# Editing an antibody Fv against a Bradyrhizobium CdiI immunity protein domain

The target was a CdiI immunity protein domain-containing protein from Bradyrhizobium.

Target sequence: MATPYGKIDFETEALKIYETDERERLFAGAYERFPGYQGAQMIDALDYIMDGFEQSFASKYTEGDWLAISEQLADHVHNGLT

Starting Fv, with heavy (HC) and light (LC) chains each numbered sequentially: VH: QVQLVQSGAEVKKPGSSVKVSCKASGGTFSKLAISWVRQAPGQGLEWMGWISVRFGFTNYAQKFQGRVIITADESSNTAYMELNSLKSEDTAVYYCAKLLKVRSDDGSDIAYVALDIWGQGTMVTVSS VL: DIVLTQTPLSLPVSLGDQASISCRSSQSSVDIFGDSLLHWYLQKPGQSPKLLIYKASDRASGVPDRFSGSGSGTDFTLKISRVEAEDLGVYFCSQDDNDKPATFGAGTKLELK

Structure prediction before any mutation:
Amino acid sequence: MATPYGKIDFETEALKIYETDERERLFAGAYERFPGYQGAQMIDALDYIMDGFEQSFASKYTEGDWLAISEQLADHVHNGLT
Amino acid sequence: QVQLVQSGAEVKKPGSSVKVSCKASGGTFSKLAISWVRQAPGQGLEWMGWISVRFGFTNYAQKFQGRVIITADESSNTAYMELNSLKSEDTAVYYCAKLLKVRSDDGSDIAYVALDIWGQGTMVTVSS
Amino acid sequence: DIVLTQTPLSLPVSLGDQASISCRSSQSSVDIFGDSLLHWYLQKPGQSPKLLIYKASDRASGVPDRFSGSGSGTDFTLKISRVEAEDLGVYFCSQDDNDKPATFGAGTKLELK
């Protein structure tokens, strides 16, 4: 992960986070909990996955950096779920 | 705690459009889901639609489909509701409100229920 | 479409009275946990609605315990154990239907005799 003192390339950092083992766990969890994830439950599934990544990684960054990373991460999660 | 502050009252002519703003503070805007509800004078509450800020997804009530556009601007922490082709029956107070997000004890399950924080309302008067 | 029928439409009270407001839904709606998606709001004169009760019986933050909600399926009740002046206004029930939120009742005006 990026250091607390260095500038972060948010797109690159989001991809690193997305490609961790956490992705497999969170998507599997979302599929189990929200069988309608390709329809009426899609937003619920996306929010579940994003909250999971936040729980695992947000403490490693400043609040501002995490917000920027999470914007990029949300694109990966959306594309991965659909 | 999240607070929602709306733009001021507007007087509009039939056939025109209105765009009402809803500025959020006190929370993480990208995590909010914002609903729009209107109330004609002396009448009840009528749901218009909602937006997931983070994903940009919208859902509109069938009555307003094609006339309403709900958007969010994360750079200004502001949601917008635009209503086109105004008619006199669109005279109402327009509210934005935040959906309440409820979690299971272990955080593994999530549901959006109810509207827990409301803006102060924006009166839109449509008259010739 | 869900139809919510509130009774009564007007409820005159004296301060200190117990008040009871009914909401009947044309169809049941529950979340993924099985909890009713039936909620109660209070709109005081000149103000925005305020959430009182969600999921039939859960009090929203800051709502006094003199407000209680009950019911399941299609029949729901809001009770106020001792009406105070700040409780006067219009009470709305609301039910979500997967496309949240979906429907509001017509309202019950709680007013002084």

Every structure and every effect on binding described here was computed, and none was measured.

1. Against the starting sequence, HC F57K with HC I110W likely lost on binding. HC F57 had rested on target M42 and I43, while HC I110 had only brushed the surface around target D47 and Y48. The variant could not be placed reliably, so its contacts were unknown. A charged lysine may have suited that hydrophobic patch poorly, or tryptophan may have been too bulky.

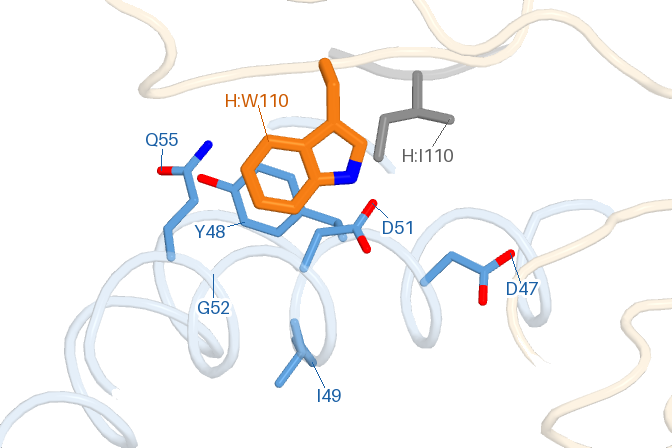
HC I110W near target D47, Y48, D51 and Q55, with the old side chain gray, the new one orange and target residues blue. Dashes in these pictures mark polar contacts in a single prediction; the discussion ignores those that don't recur across predictions.

2. The HC F55P, HC Y112W variant was predicted to lose affinity. HC F55 in CDR-H2 had lain against target L46, A74 and H78, and HC Y112 in CDR-H3 had hydrogen-bonded to target D47. No dependable binding mode emerged. Proline removed an aromatic ring and restricted the backbone, and tryptophan removed a hydroxyl, so either edit could have been responsible.

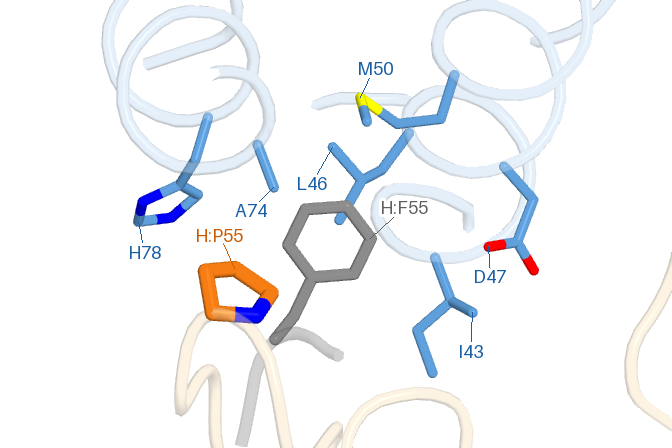
HC F55P with target L46, M50, A74 and H78.

3. All told, the HC S30R variant bound more weakly in the prediction. This CDR-H1 serine had only grazed target L67, and with arginine there the placement of the Fv became uncertain. So faint an original contact did not explain the loss.

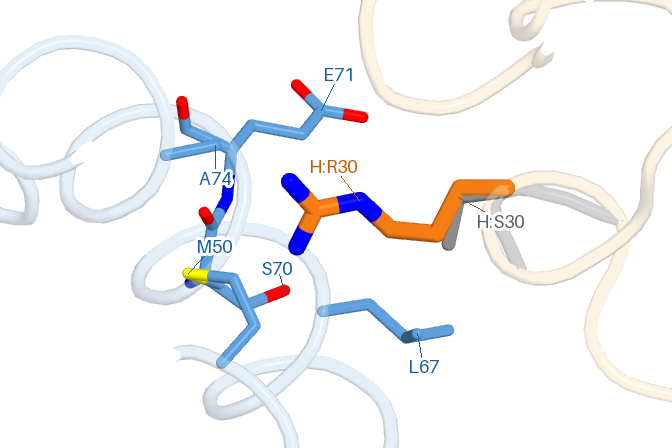
HC S30R, laid onto the earlier design's pose, with target L67, S70 and E71.

4. For the HC G56R, HC F57L variant, predicted binding improved. Leucine at HC 57 stayed on target M42 and exchanged I43 for H78, keeping that part of CDR-H2 hydrophobic. Neither glycine nor arginine at HC 56 touched the target consistently, but the edits came together and neither could be credited alone. This variant became the parent sequence.

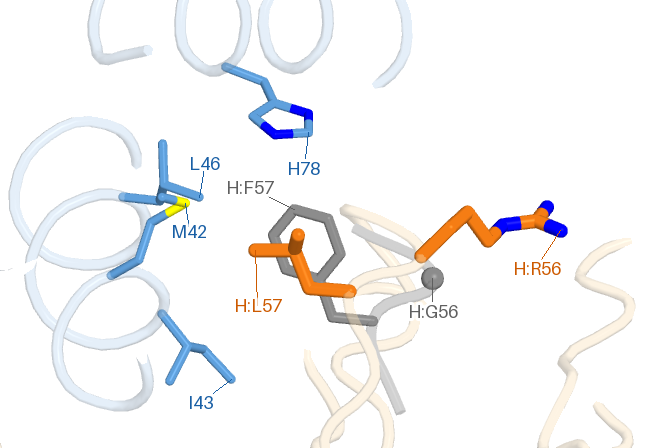
HC F57L and HC G56R with target M42, I43, L46 and H78.

5. Applied to this binder, HC L57M was predicted to be neutral. Methionine contacted target M42 and I43 where leucine had contacted M42 and H78, and HC I110 settled against target Y48. The patch seemed to accept either medium-sized hydrophobic side chain. The parent sequence kept leucine.

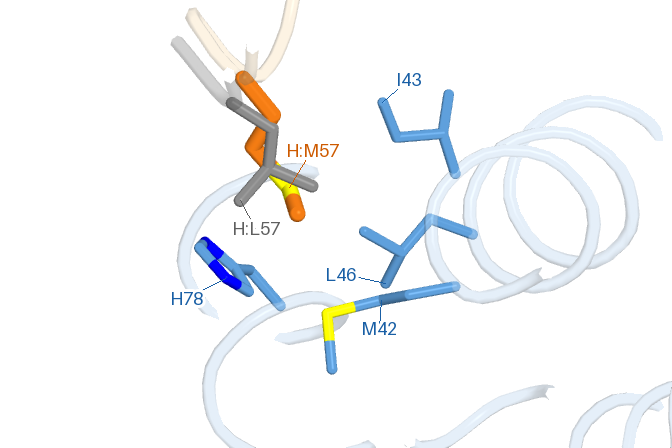
HC L57M beside target M42, I43, L46 and H78.

6. After HC S108I and LC P101R, computed affinity improved. The CDR-H3 serine had skimmed target Y48, and isoleucine lightly reached R33 as well. LC 101 in CDR-L3 had no lasting target contact before or after. Elsewhere, HC W50 gained packing against target A40, while HC K101 lost its salt bridge to target D51. These contacts did not clearly account for the gain. Both edits were carried forward.

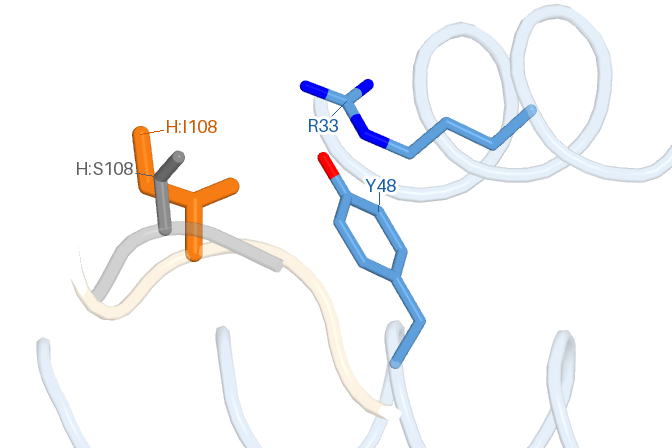
HC S108I with target R33 and Y48.

7. Against the parent sequence, LC F33Y likely tied on binding. The CDR-L1 phenylalanine had made no consistent contact, and tyrosine only just reached target R33. HC K101 regained target D51, HC Y112 made a backbone hydrogen bond to target D44, and LC I32 met target R33. However, HC R103 and HC D109 lost their salt bridges to target D51 and R33, respectively. The changes may have cancelled out, and the edit was dropped.

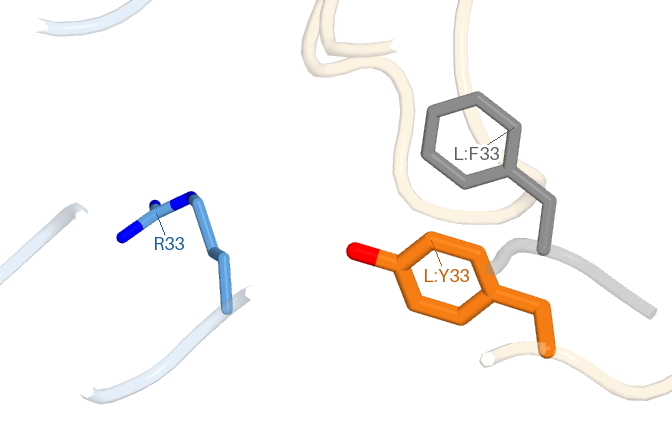
LC F33Y next to target R33.

8. The HC I108M, LC D99L, LC K100I variant was expected to lose affinity. Methionine sat more firmly on target R33 and Y48, and LC L99 kept the aspartate's contact with target A40. LC K100, though, had formed a salt bridge with target D44, whereas isoleucine merely brushed I43 and D44. Losing that charge pair plausibly outweighed both the added packing and a restored bridge from HC K101 to target D51, although no edit was tested alone.

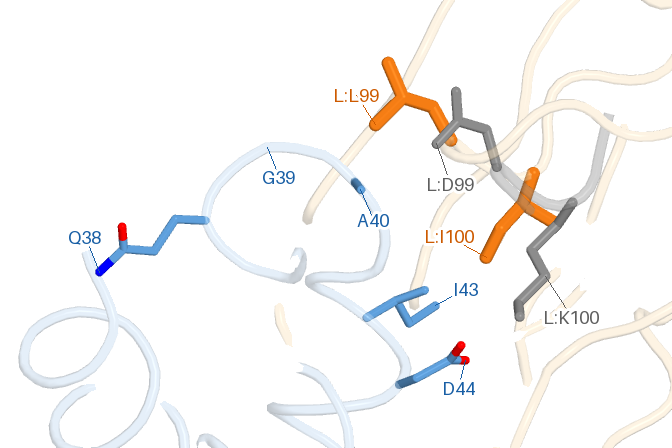
LC D99L and LC K100I with target G39, A40, I43 and D44.

9. All told, the HC I108Y, LC D99Y, LC K100L variant was modelled as binding more weakly. HC Y108 lay against target Y48 and hydrogen-bonded to Q55, LC Y99 shifted from target A40 to G39, and LC L100 met target A40, which HC W50 released. New polar contacts appeared too, including a salt bridge from HC D106 to target R33. As in variant 8, the bridge from LC K100 to target D44 was gone, strengthening the suspicion that it mattered.

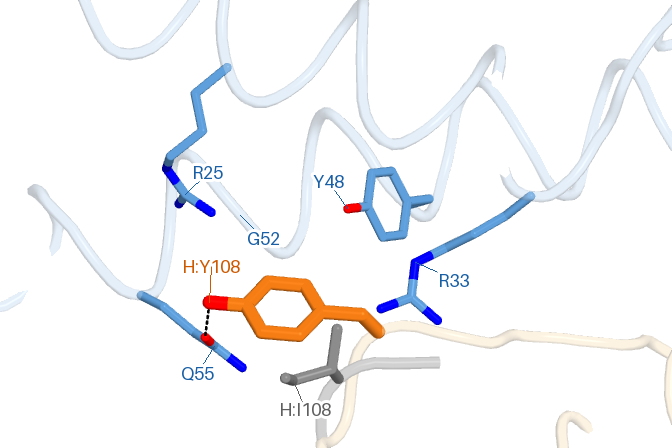
HC I108Y with target R33, Y48, G52 and Q55.

10. For the HC A33I variant, binding probably improved in the model. The CDR-H1 alanine had no stable contact, while isoleucine reached the edge of target I43, and the salt bridge from HC K101 to target D51 returned. The larger side chain may have filled space beside the hydrophobic patch or steadied neighbouring loops. The edit joined the parent sequence.

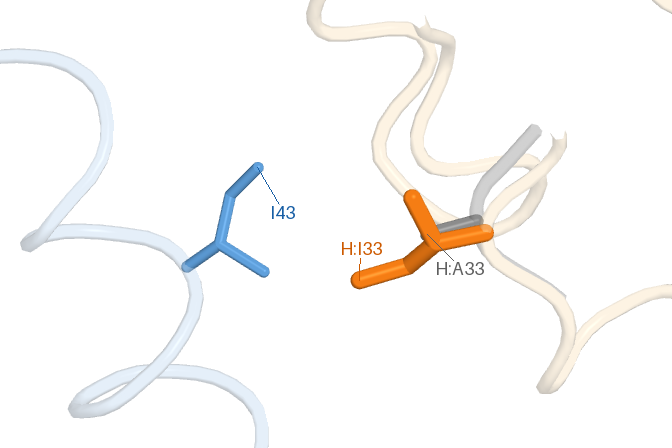
HC A33I next to target I43.

11. Applied together, HC S30R and LC I32V were predicted to be detrimental. Where serine had no consistent contact, arginine leaned on target L67 and hydrogen-bonded to its backbone and to S70. LC V32 stayed on target F34, and HC R54 gave up target A74 while gaining a salt bridge to D47. The added contacts did not explain the loss, but HC S30R had also lost on its own, making it a reasonable suspect.

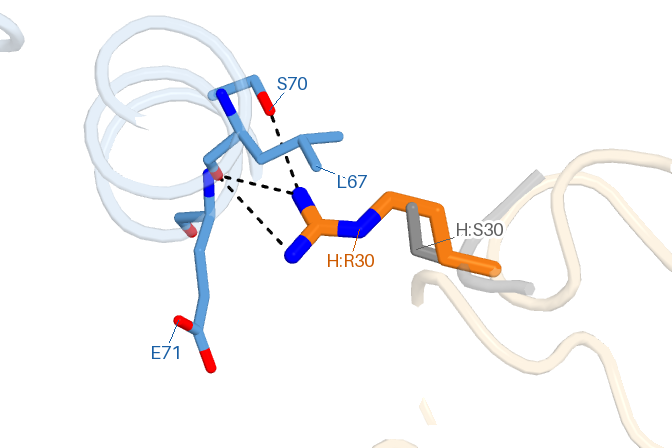
HC S30R with target L67, S70 and E71.

12. After HC S52N, HC F55I and HC Y112D, predicted affinity was reduced. HC N52 kept target I43, and HC I55 kept target L46, A74 and H78. At HC 112, a tyrosine hydrogen-bonded to target D47 gave way to a carboxylate close to both D44 and D47. Charge repulsion was the simplest reading, though HC L57 also let go of target H78 and the other edits could have contributed.

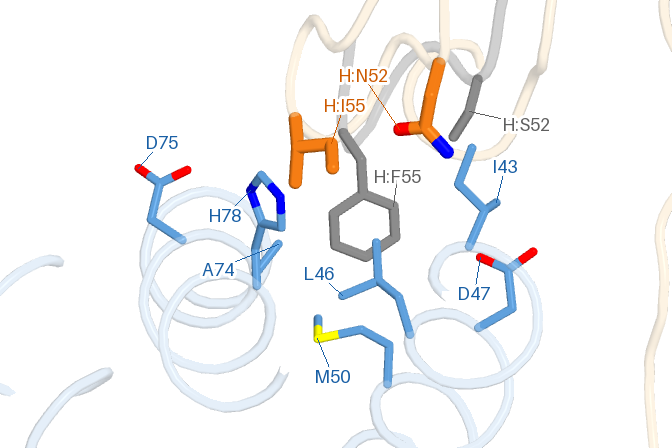
HC F55I and HC S52N with target I43, L46, A74 and H78.

13. Against the parent sequence, HC R54I, HC L57Q and LC D99Y together likely tied on binding. HC 54 retained target A74 and swapped M50 for E71. Glutamine preserved the leucine's packing on target I43 and H78 and added a hydrogen bond to H78, while LC Y99 covered target G39 as well as A40. These positions appeared tolerant, unless opposing effects offset each other. None of the edits was kept.

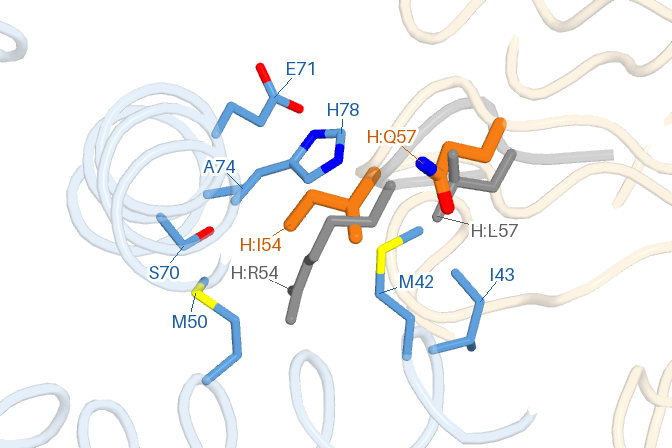
HC L57Q and HC R54I with target I43, M50, E71, A74 and H78.

14. The HC S52R, HC I110G variant was predicted to lose affinity. Arginine maintained the contact with target I43 and added a salt bridge to D47. Glycine gave up the isoleucine's packing against target D47 and only grazed D44. HC W50, L57 and R103 also lost their respective contacts with target A40, H78 and D51. Crowding at HC 52 or a looser CDR-H3 could have cost more than the new contacts returned.

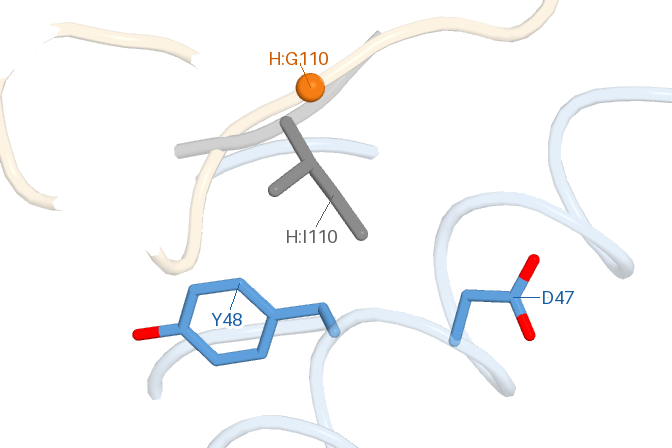
HC I110G with target D47 and Y48.

15. All told, the LC S36D variant bound no differently in the prediction. Neither side chain at this CDR-L1 position engaged the target consistently, so the added charge presumably lay too far away to matter. The parent sequence stayed as it was.

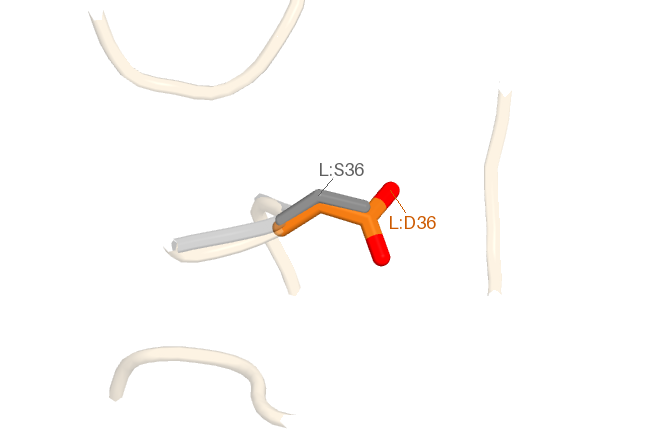
LC S36D, with no target residue close enough to be drawn.

16. For the HC I33A, HC L57F, HC R103D variant, predicted binding improved by a large margin. The first two edits restored starting residues, and the Fv shifted on the target. HC A33 lost the light touch on target I43, and HC F57 lay on target A40 instead of I43 and H78. HC R103 had paired with target D51, whereas aspartate had no regular partner. HC R54 now formed salt bridges with target D47 and D51, leaving A74, and HC K101 paired with target D47, while HC D109 parted from target R33. The shift may have matched the remaining positive charges better to the acidic helix, but no single edit was isolated. All three were kept.

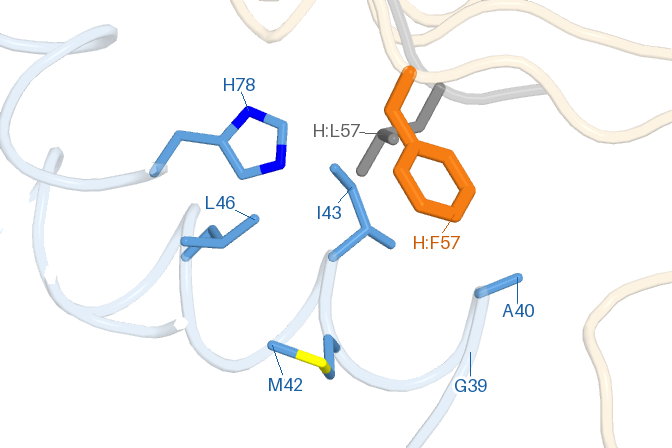
HC L57F with target A40, M42, I43 and H78.

Variant 16 was the best design overall, with far better predicted binding than the start and a confidently modelled interface. Its net edits were HC G56R, HC R103D, HC S108I and LC P101R.

Final sequence: VH: QVQLVQSGAEVKKPGSSVKVSCKASGGTFSKLAISWVRQAPGQGLEWMGWISVRFRFTNYAQKFQGRVIITADESSNTAYMELNSLKSEDTAVYYCAKLLKVDSDDGIDIAYVALDIWGQGTMVTVSS VL: DIVLTQTPLSLPVSLGDQASISCRSSQSSVDIFGDSLLHWYLQKPGQSPKLLIYKASDRASGVPDRFSGSGSGTDFTLKISRVEAEDLGVYFCSQDDNDKRATFGAGTKLELK

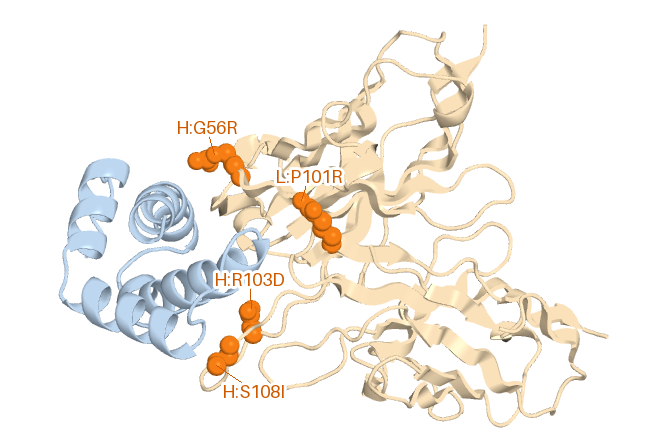
The whole final complex, with the target pale blue, the binder pale orange and side chains that differ from the start as orange spheres.

The predictions favored well-placed positive side chains facing this target's acidic helices. In the final model, LC K100 paired with target D44, HC K101 with target D47, HC R54 with target D47 and D51, HC K31 with target E54, and HC R56 with target D75. Placement seemed to matter more than total charge, since variants with arginine at HC 30 or HC 52 lost, and the best design had given up HC R103.

They also favored hydrophobic packing beside those charge pairs. Aromatic CDR-H2 residues supplied much of it, with HC F55 on target L46, M50, A74 and H78, and HC W50 on target A40 and I43, alongside the small HC S52. Isoleucines at HC 108, HC 110 and LC 32 gathered around target F34. Hydrogen bonds involving backbone atoms tied HC A111, LC N98 and LC D99 to target D44, Q41 and A40, respectively. HC 57 was more forgiving, with phenylalanine, leucine, methionine and glutamine all appearing in variants that tied or won.

The predictions disfavored hydrophobic replacements for LC K100, an acid at HC 112 near target D44 and D47, proline at HC 55, lysine at HC 57, and glycine or tryptophan at HC 110. Each of those warnings came from combined edits and remained an inference. Extra contacts alone were a poor guide, because several variants gained them and still lost predicted affinity.